User: The target is a carboxypeptidase regulatory-like domain-containing protein from Planctomycetota, possibly one domain of a longer chain. The binder is a nanobody of 112 residues. Numbering runs sequentially along each chain.
Target sequence: MPLRKLFFVTLLFVTLNGCSSRNPDWKETIPVTGVIHVDGEPAEGIHIKFHPKEGVDTDQTTETKAISDAEGKFTASTYELNDGAPVGEYTLTFEWLKLNPVSMQFGDDQLRGKYSKPDKSEHSVTVASGTPVDIGTIELKGKK
Starting nanobody: EVQLVESGGGLVQAGGSLRLSCVASGIGFGGGLNAWYRQPPGNERDWVATIYFGNTYYADSVKGRFTVSRDNAKNTLYLQMNSLEPEDTATYYCWDYFFAIWGQGTLVTVSS

Folding the sequences together gives this model.
Amino acid sequence: MPLRKLFFVTLLFVTLNGCSSRNPDWKETIPVTGVIHVDGEPAEGIHIKFHPKEGVDTDQTTETKAISDAEGKFTASTYELNDGAPVGEYTLTFEWLKLNPVSMQFGDDQLRGKYSKPDKSEHSVTVASGTPVDIGTIELKGKK
Amino acid sequence: EVQLVESGGGLVQAGGSLRLSCVASGIGFGGGLNAWYRQPPGNERDWVATIYFGNTYYADSVKGRFTVSRDNAKNTLYLQMNSLEPEDTATYYCWDYFFAIWGQGTLVTVSS
Repeated sequence: MPLRKLFFVTLLFVTLNGCSSRNPDWKETIPVTGVIHVDGEPAEGIHIKFHPKEGVDTDQTTETKAISDAEGKFTASTYELNDGAPVGEYTLTFEWLKLNPVSMQFGDDQLRGKYSKPDKSEHSVTVASGTPVDIGTIELKGKK
Repeated sequence: EVQLVESGGGLVQAGGSLRLSCVASGIGFGGGLNAWYRQPPGNERDWVATIYFGNTYYADSVKGRFTVSRDNAKNTLYLQMNSLEPEDTATYYCWDYFFAIWGQGTLVTVSS
């Protein structure tokens, strides 16, 4: 008796859904999310950079970053939007940048460099394989 | 990888309207800052409009005639162009700040 092709199509569909479309040369990335508050309020336009504590991987250099939305929420991106960060330990830096619509350039950091130095950062995150990270709310101070 | 693909260009009479679309393949636009630029024939690429989260900004030459918008659910950036003039003739490009990528462009020709 011939096998029903519906079962083969179902199996193929399941295997296709199990295959990643990501570039095989890319590092695994793990979802990382959080929320930024400045002076107790959600802050839009906070640029977040993830600095590897063990230094830059010169064999596969990556840059992991995010920008907070109107609710202060951010999701890390490395190769694609919201794909997360490679496994490792990071210090986080923050800059609050306002777009200058005439020049199309970002202005000075509204936090005046208070959170932009990785060697002075008190904010860190550990990213482990198979474990999405929710950093929670990060409280920054905008007033002197 | 994220790719930006513009569409909606074409030939239109002066005074007419067009709506351009820019679709971000994959899971969408990055960090909330997108723009339209245009390159008139034989000229440099000029800034047209920017959307940064909920805020919009326009070059003086298009203010009141063009509207930029973004539908995050559809991963699509729009440029509504009204009251078109022959000087609006250009290849229009979509841009994403976060990934630093451009679309391939869509040609708009405005005839007098």
What does the site on the target look like?

Advisor: It is mostly hydrophobic with polar edges. Target strands supply Gly45, His47, Lys65 to Asp69, Thr75 and Leu97. Loops add Trp26, Glu44, Ser77, Tyr79, Glu80, Leu81, Leu99, Pro101, Met104 and Phe106. In the starting model, the binder's CDR3 covers Lys65 to Ile67, while CDR2 and Leu33 of CDR1 cover Leu99 and its neighbors. Poses and rankings alike are computed, not measured, so experiments could disagree.

User: Start with Y97E in CDR3. How does that mutant fare against the starting design?

Advisor: Its predicted affinity increases, so Y97E is carried into the parent. Tyr97 rests against the target's His47 and Phe106; Glu97 keeps only Phe106. Elsewhere, the binder's Tyr57 gains contact with Met104. A smaller, non-aromatic side chain possibly suits this spot better than a bulky ring.

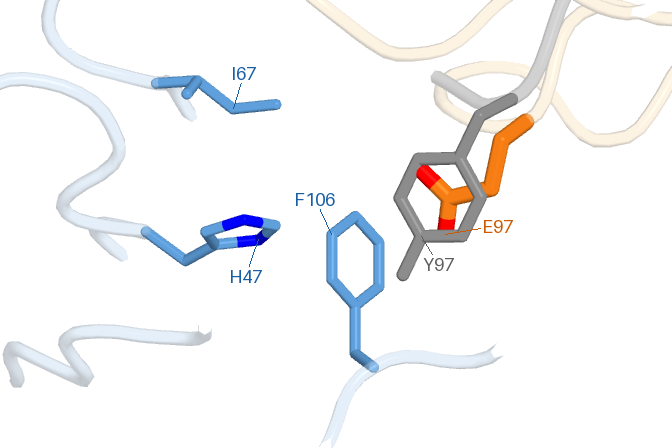
Y97E near target residues His47, Ile67 and Phe106, with the old side chain gray, the new one orange and the target blue. Here and below, any dashes link polar atoms that lie close in one sampled model; the text goes by what most predictions agree on, which may be fewer bonds.

User: Next, Y57R in CDR2 together with E97G in CDR3?

Advisor: This mutant is predicted to bind far worse, and the parent stays as it is. Tyr57 lies against Leu99, Pro101 and Met104. Arg57 gives up that packing for a side-chain hydrogen bond to the backbone of Pro101, and Gly97 hardly reaches Phe106. The pose also shifts, costing Tyr52 its contacts with Leu99 and Phe106, and Phe53 its contact with Glu44. A charged chain probably suits this hydrophobic patch poorly, but the two mutations are not separated.

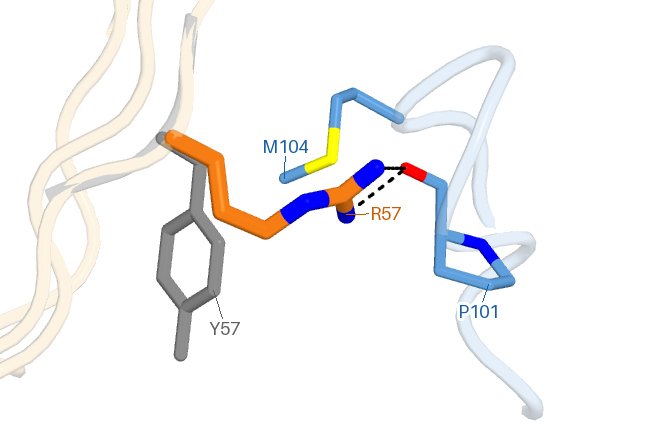
Y57R near target residues Pro101 and Met104, with the old binder laid onto the new pose.

User: And E97R with F98T, both in CDR3?

Advisor: By the score, the pair is far inferior to the parent, which is kept. In the parent, Glu97 touches Phe106, while Phe98 lies over Lys65, Ala66, Ile67 and Ser77 and its backbone hydrogen-bonds to Lys65. The mutant's modelled pose is too uncertain to read new contacts from. Thr98 is much smaller than Phe, so it likely covers less of that surface; how much Arg97 contributes is unknown.

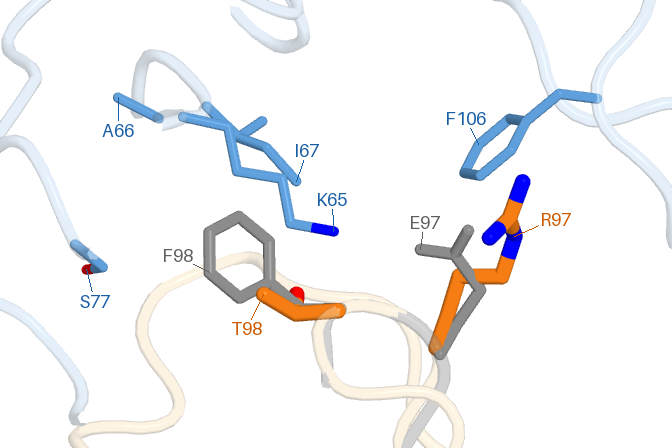
E97R and F98T near target residues Lys65, Ala66, Ile67, Ser77 and Phe106, with the mutant laid onto the parent's pose.

User: What about F29L in CDR1 plus F53Y in CDR2?

Advisor: Together they are expected to hurt binding badly, so neither is kept. Residue 29 only grazes Leu81 as either Phe or Leu. Phe53 sits against Glu44, Gly45 and Ile67; Tyr53 keeps Glu44 and forms a side-chain hydrogen bond to the backbone of Ser68, but loses the other two. The new bond may not repay the lost packing, though F29L could also play a part.

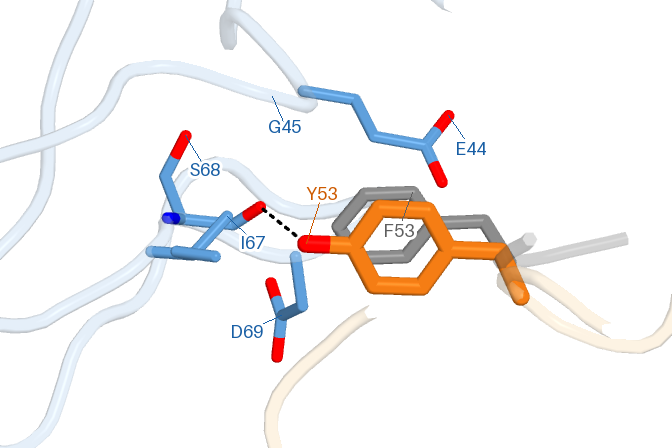
F53Y near target residues Glu44, Gly45, Ile67, Ser68 and Asp69.

User: Now Y52S in CDR2 with F98Q in CDR3?

Advisor: Predicted affinity decreases sharply, and the parent does not change. Tyr52 hydrogen-bonds to His47 and packs against Leu99 and Phe106, while Phe98 covers the stretch from Lys65 to Ile67 and Ser77. No trustworthy pose emerges for Ser52 or Gln98. Both mutations replace an aromatic ring with a polar, non-aromatic chain, which probably weakens hydrophobic packing, but their shares of the loss cannot be told apart.

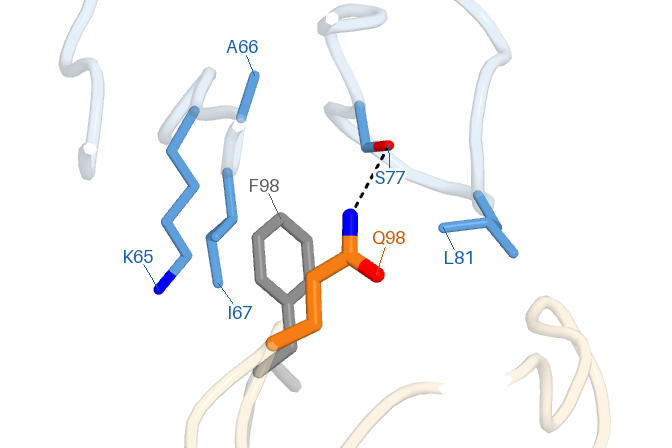
F98Q near target residues Lys65, Ala66, Ile67, Ser77 and Leu81.

User: Suppose both CDR2 aromatics become tryptophan: F53W and Y57W?

Advisor: That mutant is much worse than the parent in the predictions, and both mutations are dropped. Phe53 fits against Glu44, Gly45 and Ile67, and Tyr57 against Leu99, Pro101 and Met104. The model gives no reliable placement for either Trp. Both sites stay aromatic, so size may be the problem, at one position or both.

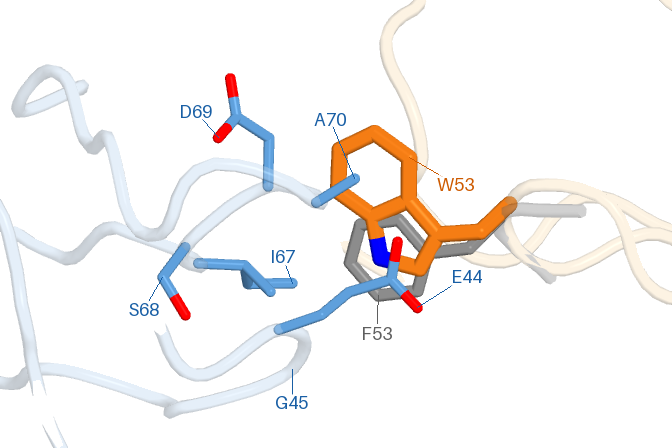
F53W near target residues Glu44, Gly45, Ile67, Ser68, Asp69 and Ala70, with the mutant laid onto the parent's pose.

User: Then N34L in CDR1 and G54S in CDR2?

Advisor: This pair is expected to help, and both mutations join Y97E in the parent. Yet neither position holds a lasting contact with the target, before or after the change. The contacts therefore don't explain the gain. It might come from within the nanobody itself, and which mutation matters is unresolved.

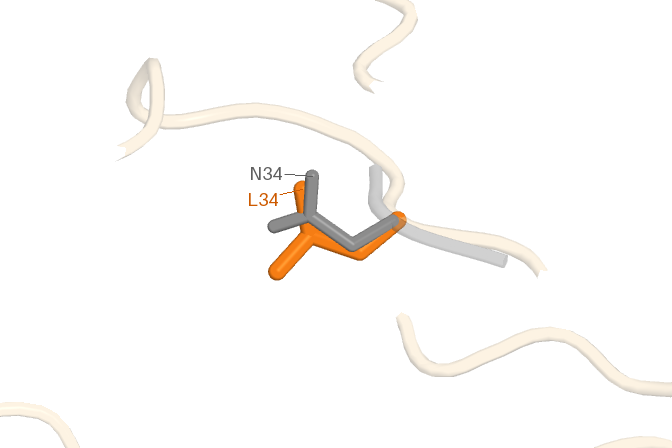
N34L, with no target residue close enough to be drawn.

User: On that parent, how about G31F in CDR1 with F98Y in CDR3?

Advisor: It is predicted to bind far worse, so the parent stands. Gly31 makes only light contact with Ile67 and Leu81. Phe31 instead reaches Lys65, Ser77, Thr78, Tyr79 and Glu80, and the binder adopts a different pose in which Tyr98 has no lasting hold on the target. Phe98's contacts, including its backbone hydrogen bond to Lys65, are gone. The bulky Phe31 may be displacing residue 98, but F98Y could contribute as well.

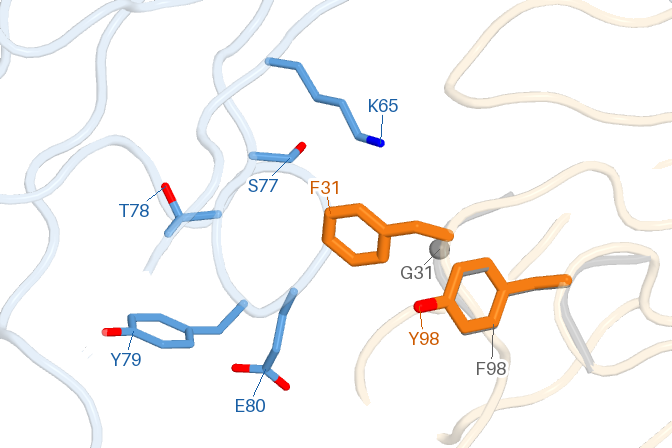
G31F and F98Y near target residues Lys65, Ser77, Thr78, Tyr79 and Glu80, with the old binder laid onto the new pose.

User: And methionine at both CDR2 positions, Y52M and F53M?

Advisor: The score puts this mutant far below the parent, and nothing is carried forward. Tyr52 brings a hydrogen bond to His47 and packing on Leu99 and Phe106; Phe53 adds Glu44, Gly45 and Ile67. Where the two Met side chains go is not confidently modelled. Met is hydrophobic but has no ring, so hydrophobicity alone may not be enough here.

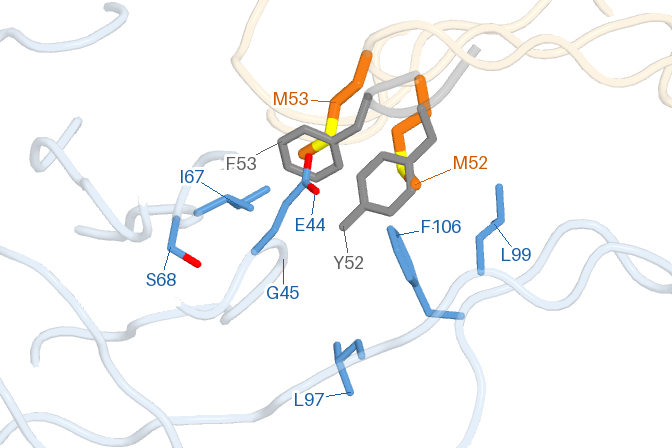
Y52M and F53M near target residues Glu44, Gly45, Ile67, Ser68, Leu97, Leu99 and Phe106.

User: F29Y in CDR1 with E97M in CDR3?

Advisor: A large drop in predicted affinity follows, and the parent is retained. Locally little looks amiss: Tyr29 now rests on Leu81, which Phe29 only grazes, and Met97 still touches Phe106. Nearby, however, Ile27 loses Glu80 and Leu81, while Phe53 trades Gly45 for Asp69. Losing Ile27's hydrophobic packing may matter, but these modest shifts don't fully account for so large a fall.

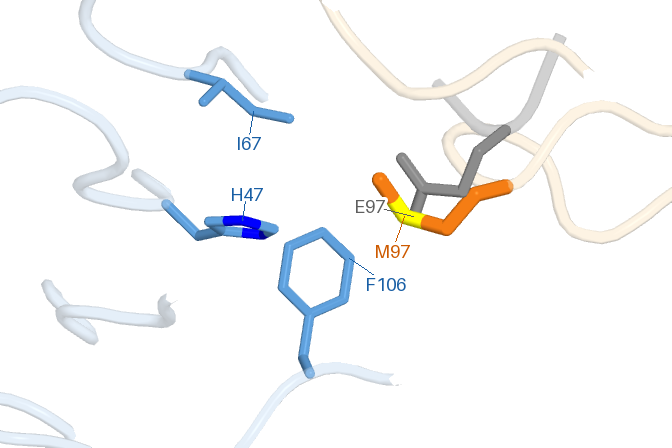
E97M near target residues His47, Ile67 and Phe106.

User: What does E97N do alone?

Advisor: Almost nothing: the mutant ranks level with the parent, so Glu97 stays. Glu97 packs against Phe106, and Asn97 merely brushes it. As this is a single mutation, the reading is cleaner. Neither the negative charge nor close contact with Phe106 seems essential at this position.

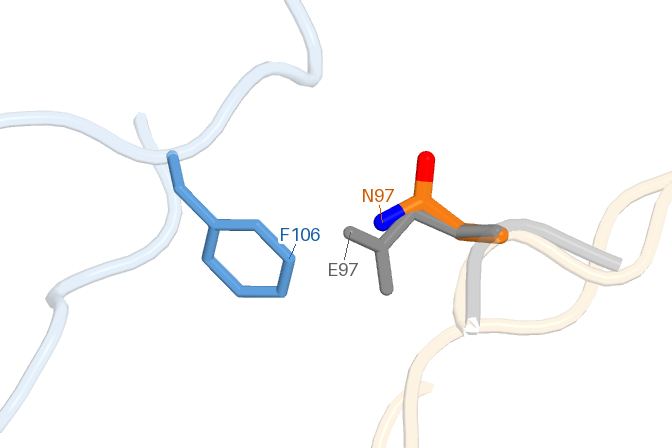
E97N near target residue Phe106.

User: Within CDR1, G32M and L33F?

Advisor: This mutant is predicted to be much worse, and the parent remains in place. Gly32 makes slight contact with Ile67, and Leu33 packs against Leu99 and Phe106. The new side chains have no dependable pose. Both are larger than what they replace, so crowding is possible, but the pair alone can't show where.

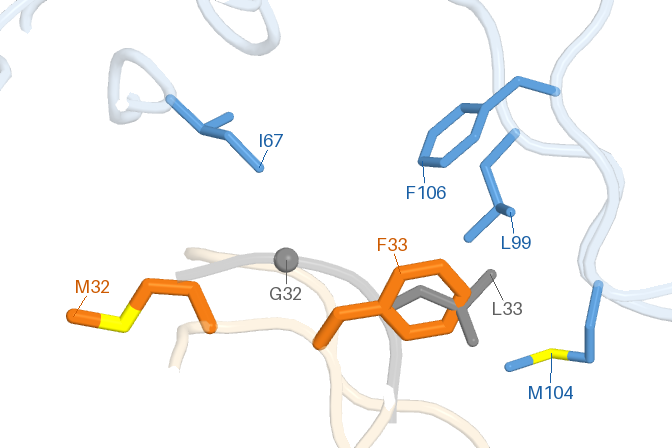
G32M and L33F near target residues Ile67, Leu99, Met104 and Phe106.

User: Y57D in CDR2 with E97R in CDR3?

Advisor: Binding is expected to suffer heavily, and both mutations are set aside. Tyr57 leans on Leu99 and Met104, and Glu97 on Phe106. The model is unsure of the mutant's pose, so any replacement contacts are unknown. A small acidic chain probably makes a poor substitute for Tyr beside hydrophobic residues, though Arg97 may share the blame.

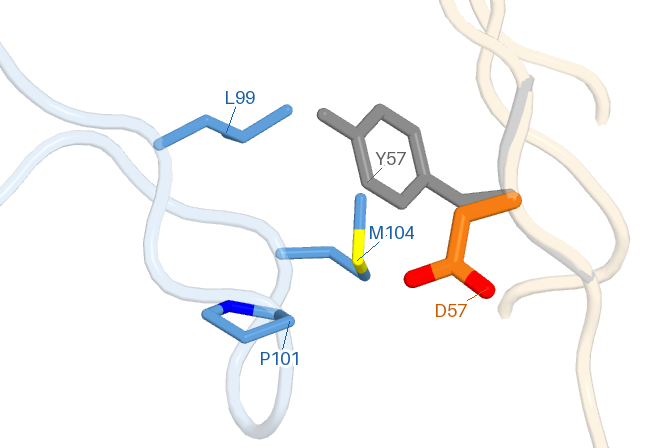
Y57D near target residues Leu99, Pro101 and Met104, with the mutant laid onto the parent's pose.

User: F53H in CDR2 and F98Y in CDR3?

Advisor: The pair is far inferior by the score, leaving the parent untouched. Phe53 covers Glu44, Gly45 and Ile67; Phe98 covers Lys65, Ala66, Ile67 and Ser77. Neither His53 nor Tyr98 can be placed with confidence. Both newcomers are aromatic but more polar than Phe, which may be a handicap against these surfaces. F98Y now appears in two poor mutants, each time with a partner.

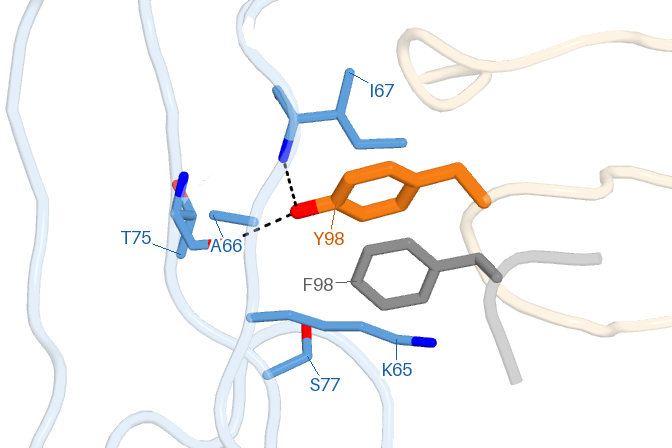
F98Y near target residues Lys65, Ala66, Ile67, Thr75 and Ser77.

User: I27V in CDR1 with F99I in CDR3?

Advisor: Predicted affinity falls steeply here too, and the parent keeps Ile27 and Phe99. Both side chains lie against Glu80 and Leu81 of the target. The mutant's pose is too doubtful to show what replaces those contacts. Val and Ile are hydrophobic but smaller than the originals, so they probably fill this shared patch less well. Which loss counts for more is not resolved.

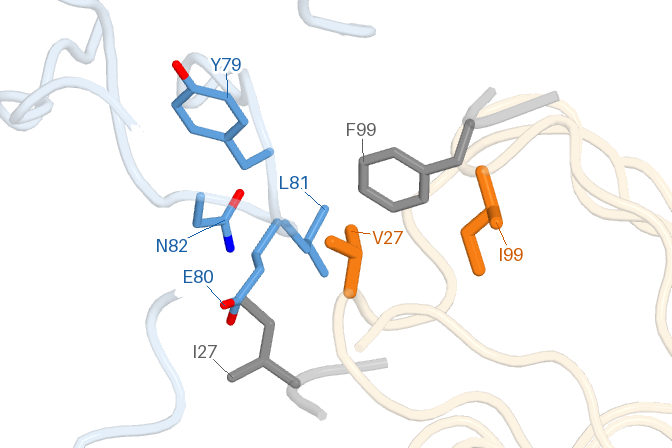
I27V and F99I near target residues Tyr79, Glu80, Leu81 and Asn82.

User: G31D with L33F, both in CDR1?

Advisor: This mutant is superior by the score, and both mutations enter the parent. Gly31 only skims Ile67 and Leu81; Asp31 packs on Ile67 and adds a side-chain hydrogen bond to its backbone. Phe33 keeps Leu33's contacts with Leu99 and Phe106. The new polar bond may help, but L33F is not tested separately. L33F also occurs in the poor G32M mutant, so that failure need not be due to Phe33.

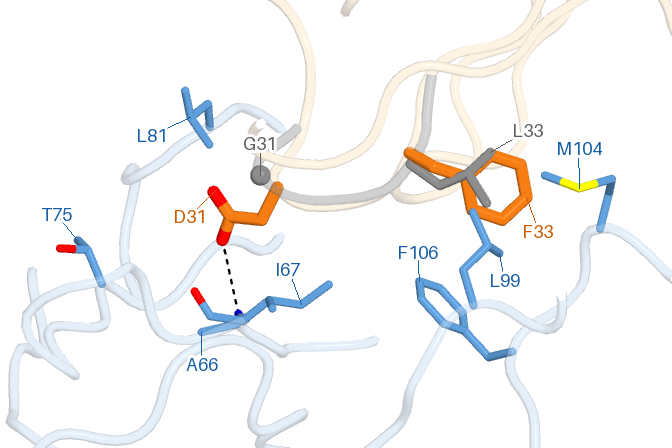
G31D and L33F near target residues Ala66, Ile67, Thr75, Leu81, Leu99, Met104 and Phe106.

User: Which design is best overall, and what does it carry?

Advisor: The best is this last parent, with G31D, L33F, N34L, G54S and Y97E. It is predicted to bind far better than the starting design, and its modelled interface is confident.
Final nanobody: EVQLVESGGGLVQAGGSLRLSCVASGIGFGDGFLAWYRQPPGNERDWVATIYFSNTYYADSVKGRFTVSRDNAKNTLYLQMNSLEPEDTATYYCWDEFFAIWGQGTLVTVSS

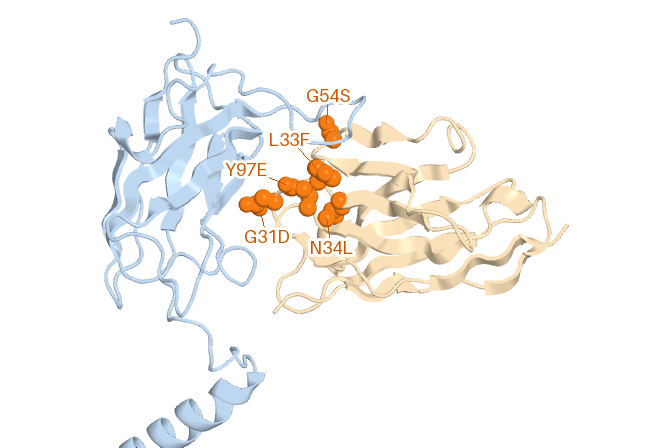
The whole final complex, with the target pale blue, the binder pale orange and the side chains that differ from the start as orange spheres.

User: So what does this target want from a binder?

Advisor: The predictions favor keeping an aromatic framework around the hydrophobic patches. Phe98 should cover Lys65 to Ile67 and Ser77; Thr, Gln and Tyr all appear there only in poor mutants. Phe53 should face Glu44, Gly45 and Ile67, where Tyr, Trp, Met and His fare no better. Tyr52 and Tyr57 serve the Leu99, Pro101, Met104 and Phe106 side, and Phe33 is compatible with it. Ile27 and Phe99 hold Glu80 and Leu81, and trimming both together is costly. All of these losses come from paired mutations, so the case for each position is suggestive, not proven.

At position 31, a small polar Asp that can bond to Ile67's backbone looks better than a bulky Phe, though both were tested with partners. Position 97 is more tolerant: Glu improves on Tyr, and Asn matches Glu. The gain from N34L and G54S is worth keeping, but contacts don't explain it. What to avoid, on this evidence, is putting charge at position 57, swapping the central aromatics for polar or ringless chains, or assuming that a larger ring or an extra hydrogen bond must help.